The target is S-adenosylmethionine decarboxylase proenzyme: MKTGVGLGRHLVVEMYDCDIKVLDSINLIRQALLEAARAANSTVLGDYFHKFYPQGVTGVVVVAESHLSIHTWPEYGFAAVDIFTCGEHTEPWRALEVLKKTLKPRRMMVMEMKRGLYEVISKSEEVSQRDELKSGI

The starting design is an 88-residue minibinder: SPPFEMIIIRQEPTSKGEVLIISIYEDDKNNGRPTKITVIAANGNTATKEGLTETDDIDEVIDELVDGLNLDDPMEIAEIKAFLREAQ

Structure prediction before any mutation:
Amino acid sequence: MKTGVGLGRHLVVEMYDCDIKVLDSINLIRQALLEAARAANSTVLGDYFHKFYPQGVTGVVVVAESHLSIHTWPEYGFAAVDIFTCGEHTEPWRALEVLKKTLKPRRMMVMEMKRGLYEVISKSEEVSQRDELKSGI
Amino acid sequence: SPPFEMIIIRQEPTSKGEVLIISIYEDDKNNGRPTKITVIAANGNTATKEGLTETDDIDEVIDELVDGLNLDDPMEIAEIKAFLREAQ
Repeated sequence: MKTGVGLGRHLVVEMYDCDIKVLDSINLIRQALLEAARAANSTVLGDYFHKFYPQGVTGVVVVAESHLSIHTWPEYGFAAVDIFTCGEHTEPWRALEVLKKTLKPRRMMVMEMKRGLYEVISKSEEVSQRDELKSGI
Repeated sequence: SPPFEMIIIRQEPTSKGEVLIISIYEDDKNNGRPTKITVIAANGNTATKEGLTETDDIDEVIDELVDGLNLDDPMEIAEIKAFLREAQ
């Protein structure tokens, strides 16, 4: 039994003090997120991006392995990024490096989570060992 | 060039609950290795190593961090050490 094995990896990213002109460019943001998806060794299925008035961009790239997303606040020099990819072949940290290179944050915070943990989503044998928790799973 | 700081938080499942591994990177110091690592075990016990350099032996750092957690369960200890090695 392998502890910590899951269906996918999710990087939740805060990017501070980014390049303001990039943050407000729907074309640069779209190209960066598509390039990040390719760098993660994922298969692009589609994308959607929206430019806000007076500023800011939100967007998503749907991949066979899950998705990447971004929302920018040029007024704060800030971007919120999600990189969620499933499968051992994917490389979500390479996607982050592409975005870092394009957005040029001076500071980042990255939370990496393993999603769909097998020991949580699986077998009654784990439930039996936790009889005091009264799990019905 | 301007200073750069990165904080990486890894939340990993152990047999006793979630452990948090928090690594801080400053500029290009330490050839991409962290300058500070904090581990918070499921029971809240915490251990920190700071002032890390590129010459520190990572296996010794991991052993010292886990020893500092004062844990009793060998499975939990082994799990946290494995996650710390994986984070490298």

The site centres on a target strand running from R106 to K114. The binder's first strand lies alongside it, with E5, I7, I9 and Q11 making backbone hydrogen bonds. At one end, binder F4 rests against target K100, P105, R106 and M108; at the other, binder P13 and F83 meet target G4. All structures and binding outcomes here come from computation, not measurement. Each mutant is built on the incumbent, the best design so far, and compared with it.

## Mutant 1: E86Y

Problem: If the incumbent acquires E86Y, which way does binding move?

Solution: Probably nowhere; the prediction stays flat. Binder E86, on the second helix, only grazes target K114, and the tyrosine only grazes target R9. Neither seems to contribute much, and the starting design stays.

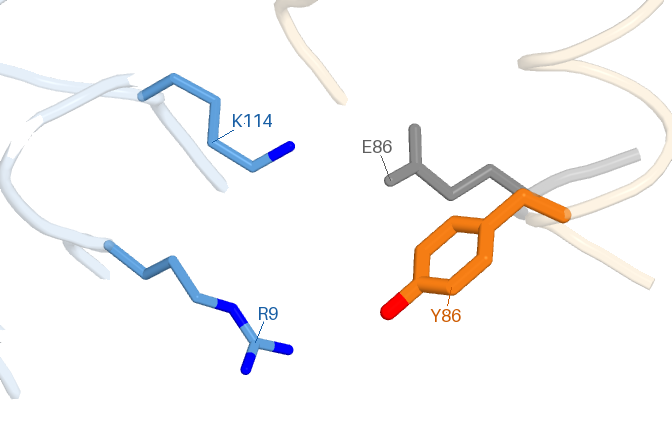
E86Y is shown with the old side chain gray, the new one orange, and target R9 and K114 blue. Dashes in these pictures mark polar contacts in a single prediction; only those that persist from model to model count as bonds in the text.

## Mutant 2: P13L/E86D

Problem: If I introduce P13L/E86D, does binding go down?

Solution: No, it is predicted to hold steady. Binder P13, on the first strand, sits against target G4 and L117. Leucine keeps L117 and trades G4 for target Y118 and I121, perhaps an even exchange. Binder D86 finds no lasting partner. Neither edit is kept.

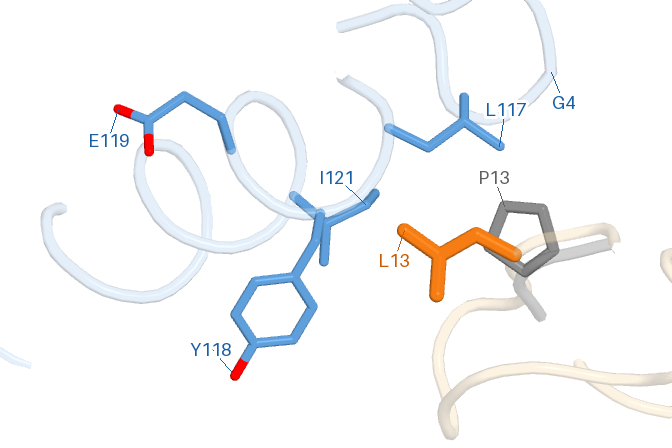
P13L is shown with target G4, L117, Y118, E119 and I121.

## Mutant 3: M6I/E86Y

Problem: Were the binder to carry M6I/E86Y, how would it fare?

Solution: Likely worse than the incumbent, which stays. Binder M6, in the pairing strand, lies against target M108, but the mutant cannot be placed reliably, so its contacts are unknown. Since E86Y alone makes little difference, the branched isoleucine is the probable cause.

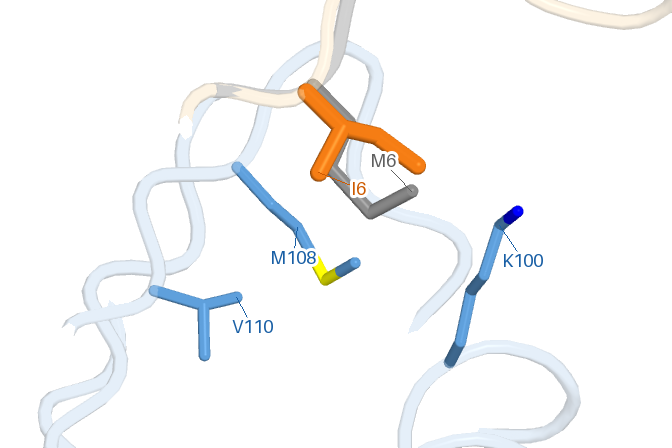
M6I is shown with target K100, M108 and V110.

## Mutant 4: Q11Y/E86S

Problem: Does Q11Y/E86S damage binding?

Solution: It doesn't; predicted binding is stable. Binder Y11 keeps the glutamine's backbone hydrogen bond to target E112 and adds packing against target M113. Binder S86 has no persistent contact, and binder P2 leaves target R106. With no net gain, the edits are set aside.

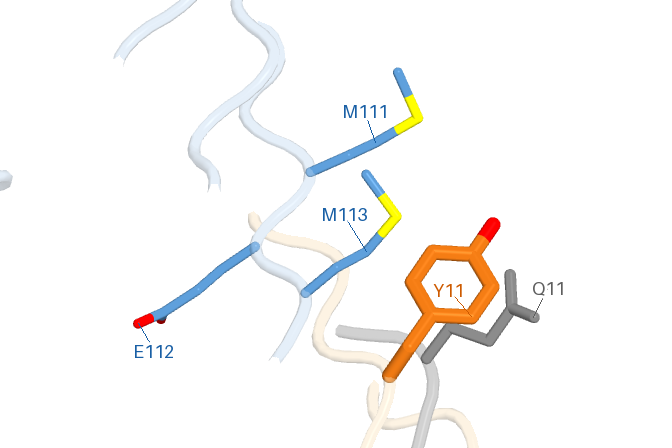
Q11Y is shown with target M111, E112 and M113.

## Mutant 5: M6H/E79R

Problem: Does M6H/E79R tend to improve or spoil binding?

Solution: It is predicted to spoil it, and is dropped. Binder M6 loses its flexible, nonpolar side chain beside target M108, whereas binder E79, on the second helix, only brushes target T3 to begin with. A polar ring may suit position 6 poorly, but the modelled complex is too uncertain to show new contacts, and the edits are not separated.

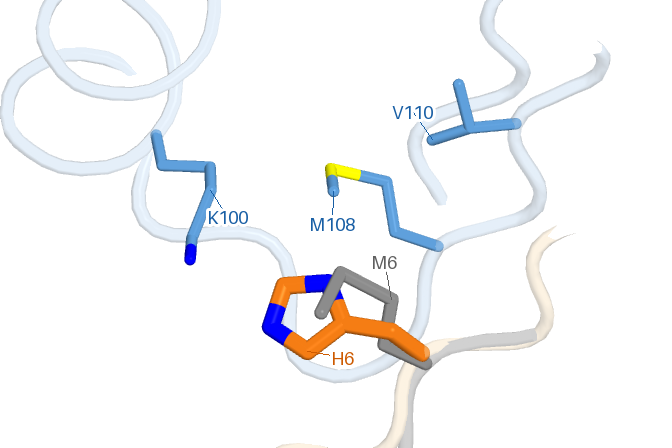
M6H is shown with target K100, M108 and V110.

## Mutant 6: M6I/R10Y

Problem: Does M6I/R10Y help or hurt?

Solution: It hurts predicted binding, so the incumbent stands. Binder R10 forms a salt bridge with target E112, which a neutral tyrosine cannot do, and isoleucine again replaces the methionine beside target M108. Either could matter; no dependable placement emerges to show what the new side chains do.

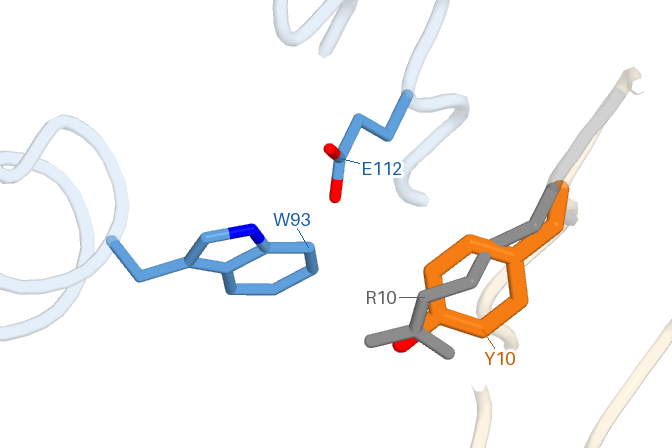
R10Y is shown with target W93 and E112.

## Mutant 7: Q11P/F83Y

Problem: Suppose the incumbent acquires Q11P/F83Y: where does binding go?

Solution: Upward, by the prediction, and this mutant becomes the incumbent. The contacts do not explain why. Binder Q11's backbone hydrogen bond with target E112 gives way to light proline contact with M111 and E112. Binder F83's packing against target G4 becomes a tyrosine's glancing contact with T3, G4 and K114. Proline may usefully restrict the backbone, but neither edit can be credited alone.

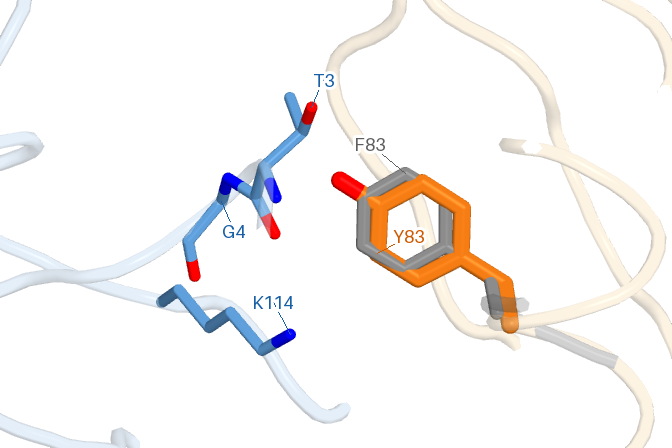
F83Y is shown with target T3, G4 and K114.

## Mutant 8: E5Y/E86T

Problem: If I introduce E5Y/E86T, does binding fall?

Solution: Yes, it is predicted to drop, and neither edit is kept. Like the glutamate, binder Y5 lies against target R107 and bonds to the backbone of M108, but the backbone bond to R106 is gone. Binder F4 also leaves target P105. In this incumbent, binder E86 forms a salt bridge with target K114, which threonine gives up. Both ends of the interface may therefore suffer.

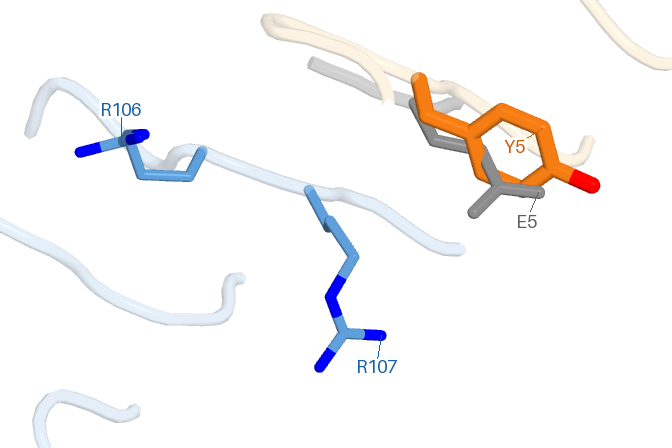
E5Y is shown with target R106 and R107.

## Mutant 9: I8V

Problem: How would a binder carrying I8V fare against the incumbent?

Solution: Likely better, and I8V is carried forward. Both isoleucine and valine rest against W93 on a target helix, but binder M6 now reaches W93 as well. Valine keeps the branching that suits a strand while being a carbon smaller, which may let the neighbouring side chains settle closer around the tryptophan.

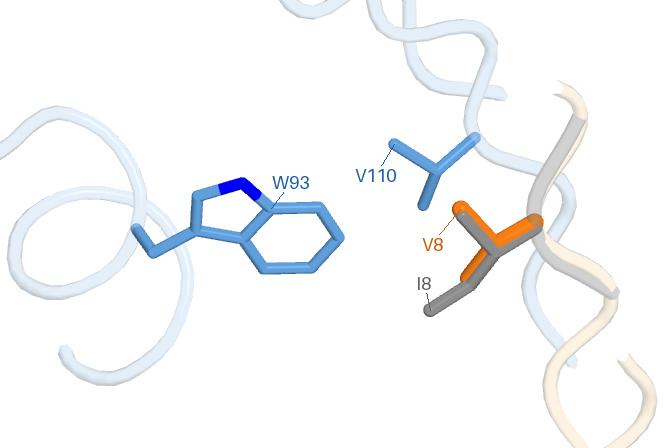
I8V is shown with target W93 and V110.

## Mutant 10: M6W/I9M

Problem: Is M6W/I9M damaging to binding?

Solution: It is; predicted binding suffers greatly, and the incumbent stays. Binder M6 contacts target W93, M108 and V110, while the bulky tryptophan keeps only M108. Binder P2's packing and E5's backbone bond with target R106 also disappear. Binder M9 preserves the isoleucine's contact with target M109 and its backbone bonds to V110 and E112, so suspicion falls on position 6, without proof.

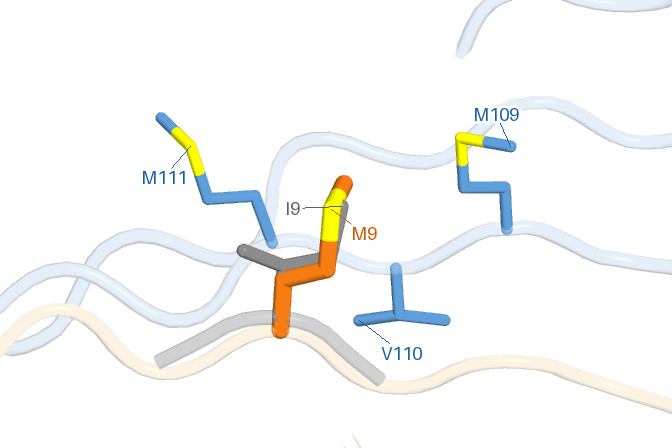
I9M is shown with target M109, V110 and M111.

## Mutant 11: P3D/I9F

Problem: Would P3D/I9F tend to improve binding or spoil it?

Solution: It is expected to improve it, and both edits join the incumbent. Binder position 3, in a loop, only skims target R106 before and after. Binder F9 keeps the packing against target M109 and the backbone bonds to V110 and E112, while binder V8 gains contact with V110. Aromatic rings pair well with methionine, and aspartate may benefit from the nearby arginine's charge, so either edit could contribute.

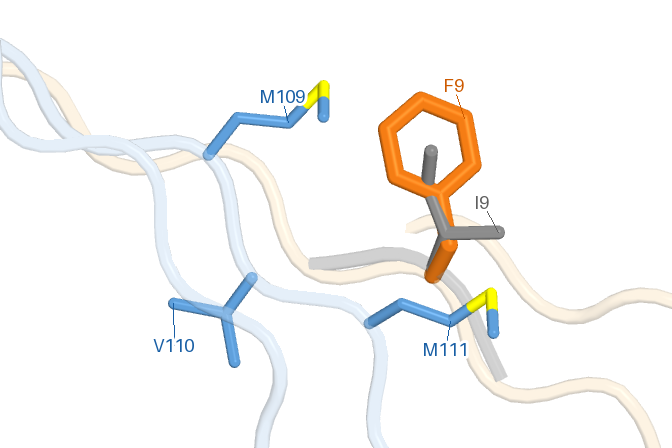
I9F is shown with target M109, V110 and M111.

## Mutant 12: D3W/M6V

Problem: Is D3W/M6V a help or a hindrance?

Solution: A severe hindrance to predicted binding, and it is discarded. Binder W3, like the aspartate, hardly meets target R106. Binder V6 keeps target M108 but loses W93 and V110, suggesting that valine is too short to span the patch methionine covers.

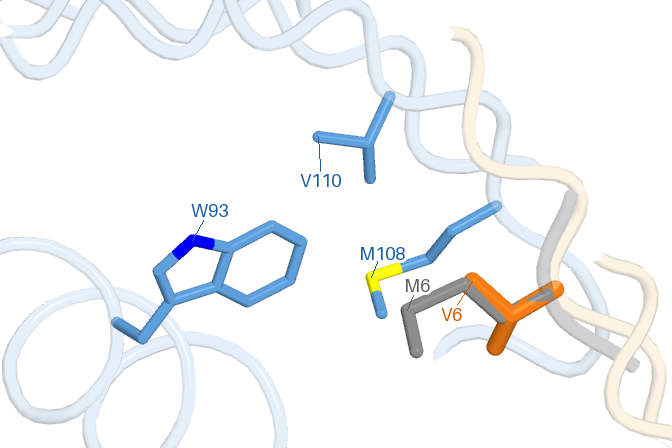
M6V is shown with target W93, M108 and V110.

## Mutant 13: R10H/E12Y

Problem: With R10H/E12Y added to the incumbent, which direction does binding take?

Solution: Steeply downward, most likely, so the edits are dropped. Binder H10 still touches and hydrogen-bonds to target E112, and binder Y12 still lies against target K114, but the salt bridges to both are lost. Binder P13 also leaves target G4. New packing by binder P11, E79 and Y83, against target M111, M1 and T3 respectively, apparently cannot replace the charge pairing.

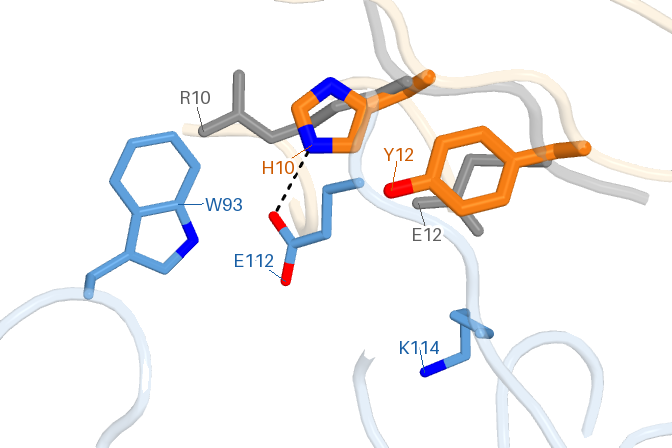
R10H/E12Y is shown with target W93, E112 and K114.

## Mutant 14: M6Y/Y83T

Problem: If I make M6Y/Y83T, does binding go down?

Solution: Yes, the predicted drop is large, and the incumbent stays. Binder Y6 retains target M108 but not W93 or V110. Binder Y83 rests on target G4 in the incumbent, whereas threonine holds no stable contact. Binder E5 loses its backbone bond to target R106, although binder P11 gains packing on target M111. Both edits remove packing and may share the blame.

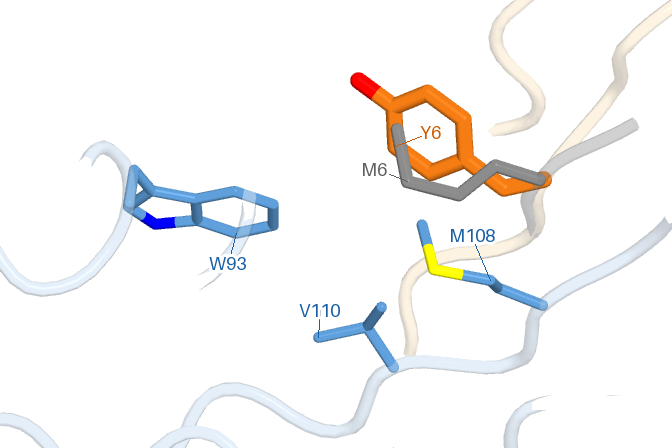
M6Y is shown with target W93, M108 and V110.

## Mutant 15: M6Y

Problem: Were the binder to carry M6Y alone, how would it compare?

Solution: Likely far worse, and it is not kept. Tyrosine again holds target M108 while losing W93 and V110, and binder E5 loses its backbone bonds to target R106 and M108. A new salt bridge from binder D27 to target K100 does not compensate. This edit suffices for a large predicted loss, plausibly because the rigid ring fits poorly and pries the paired strands apart.

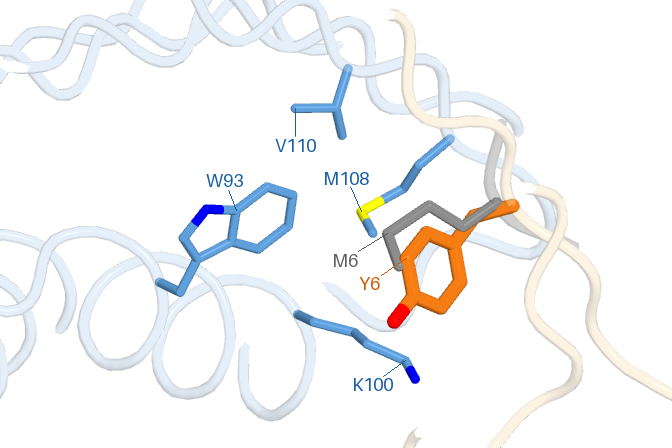
M6Y is shown with target W93, K100, M108 and V110.

## Mutant 16: E79S/Y83A

Problem: Does E79S/Y83A harm binding?

Solution: It does; predicted binding suffers badly, and the incumbent stands. Binder E79's faint contact with target T3 and Y83's packing on target G4 vanish, and the binder shifts. Binder F4 leaves target K100, P105 and R106, while binder P2 meets K100 and binder D3 gains a backbone bond and salt bridge with R106. The larger helix side chains may help hold the binder's orientation, though their roles are not separated.

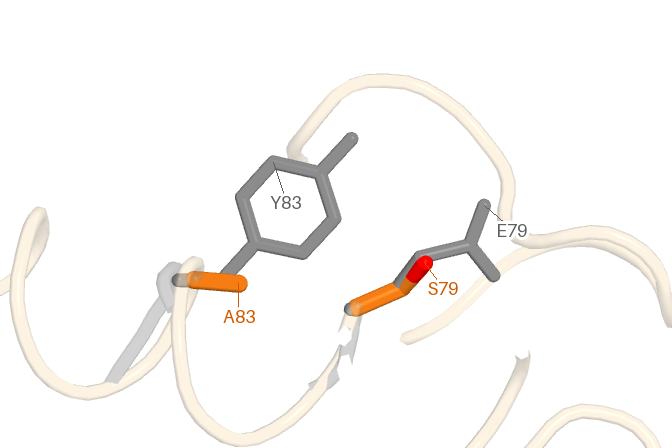
E79S/Y83A is shown with the old binder laid onto the new pose and no target residue near enough to draw.

## The overall best

The best design is mutant 11, which carries P3D/I8V/I9F/Q11P/F83Y. It is predicted to bind far better than the start, with a confidently modelled interface.

Its sequence is: SPDFEMIVFRPEPTSKGEVLIISIYEDDKNNGRPTKITVIAANGNTATKEGLTETDDIDEVIDELVDGLNLDDPMEIAEIKAYLREAQ

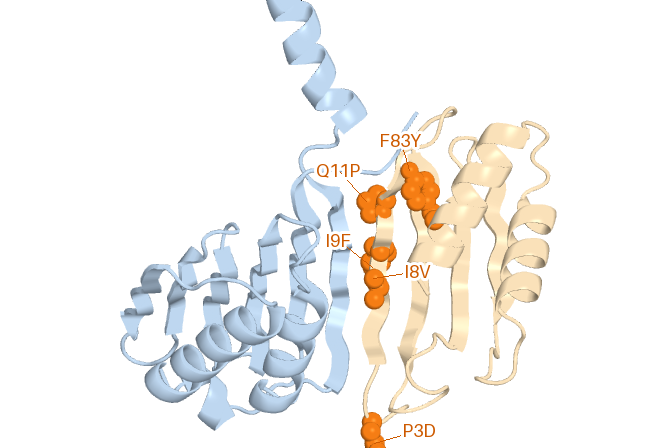
The whole final complex is shown with the target pale blue, the binder pale orange, and side chains that differ from the start as orange spheres.

## What this target wants

The predictions favor a binder strand whose positions 5, 7 and 9 pair with the backbone of target R106, M108, V110 and E112. Nonpolar side chains support that pairing: a flexible methionine at binder position 6 spanning target W93, M108 and V110, a compact valine at 8 beside W93, and a hydrophobic residue at 9 against target M109. Phenylalanine at 9 is favored together with aspartate at 3, as is proline at 11 together with tyrosine at 83.

Around this core, the predictions favor complementary charges, with binder R10 facing target E112 and binder E12 facing target K114. Binder E86 also pairs with K114, though it is replaceable in the starting design. At the ends, binder F4 lies against target K100, P105, R106 and M108, while binder P13 and an aromatic residue at 83 cover target G4.

Above all, the predictions argue against replacing binder M6, since every mutant with a branched or ring-bearing side chain there fares worse. They also disfavor removing the charges at 10 and 12 together, shrinking 79 and 83 together, and changes that loosen the backbone pairing at position 5.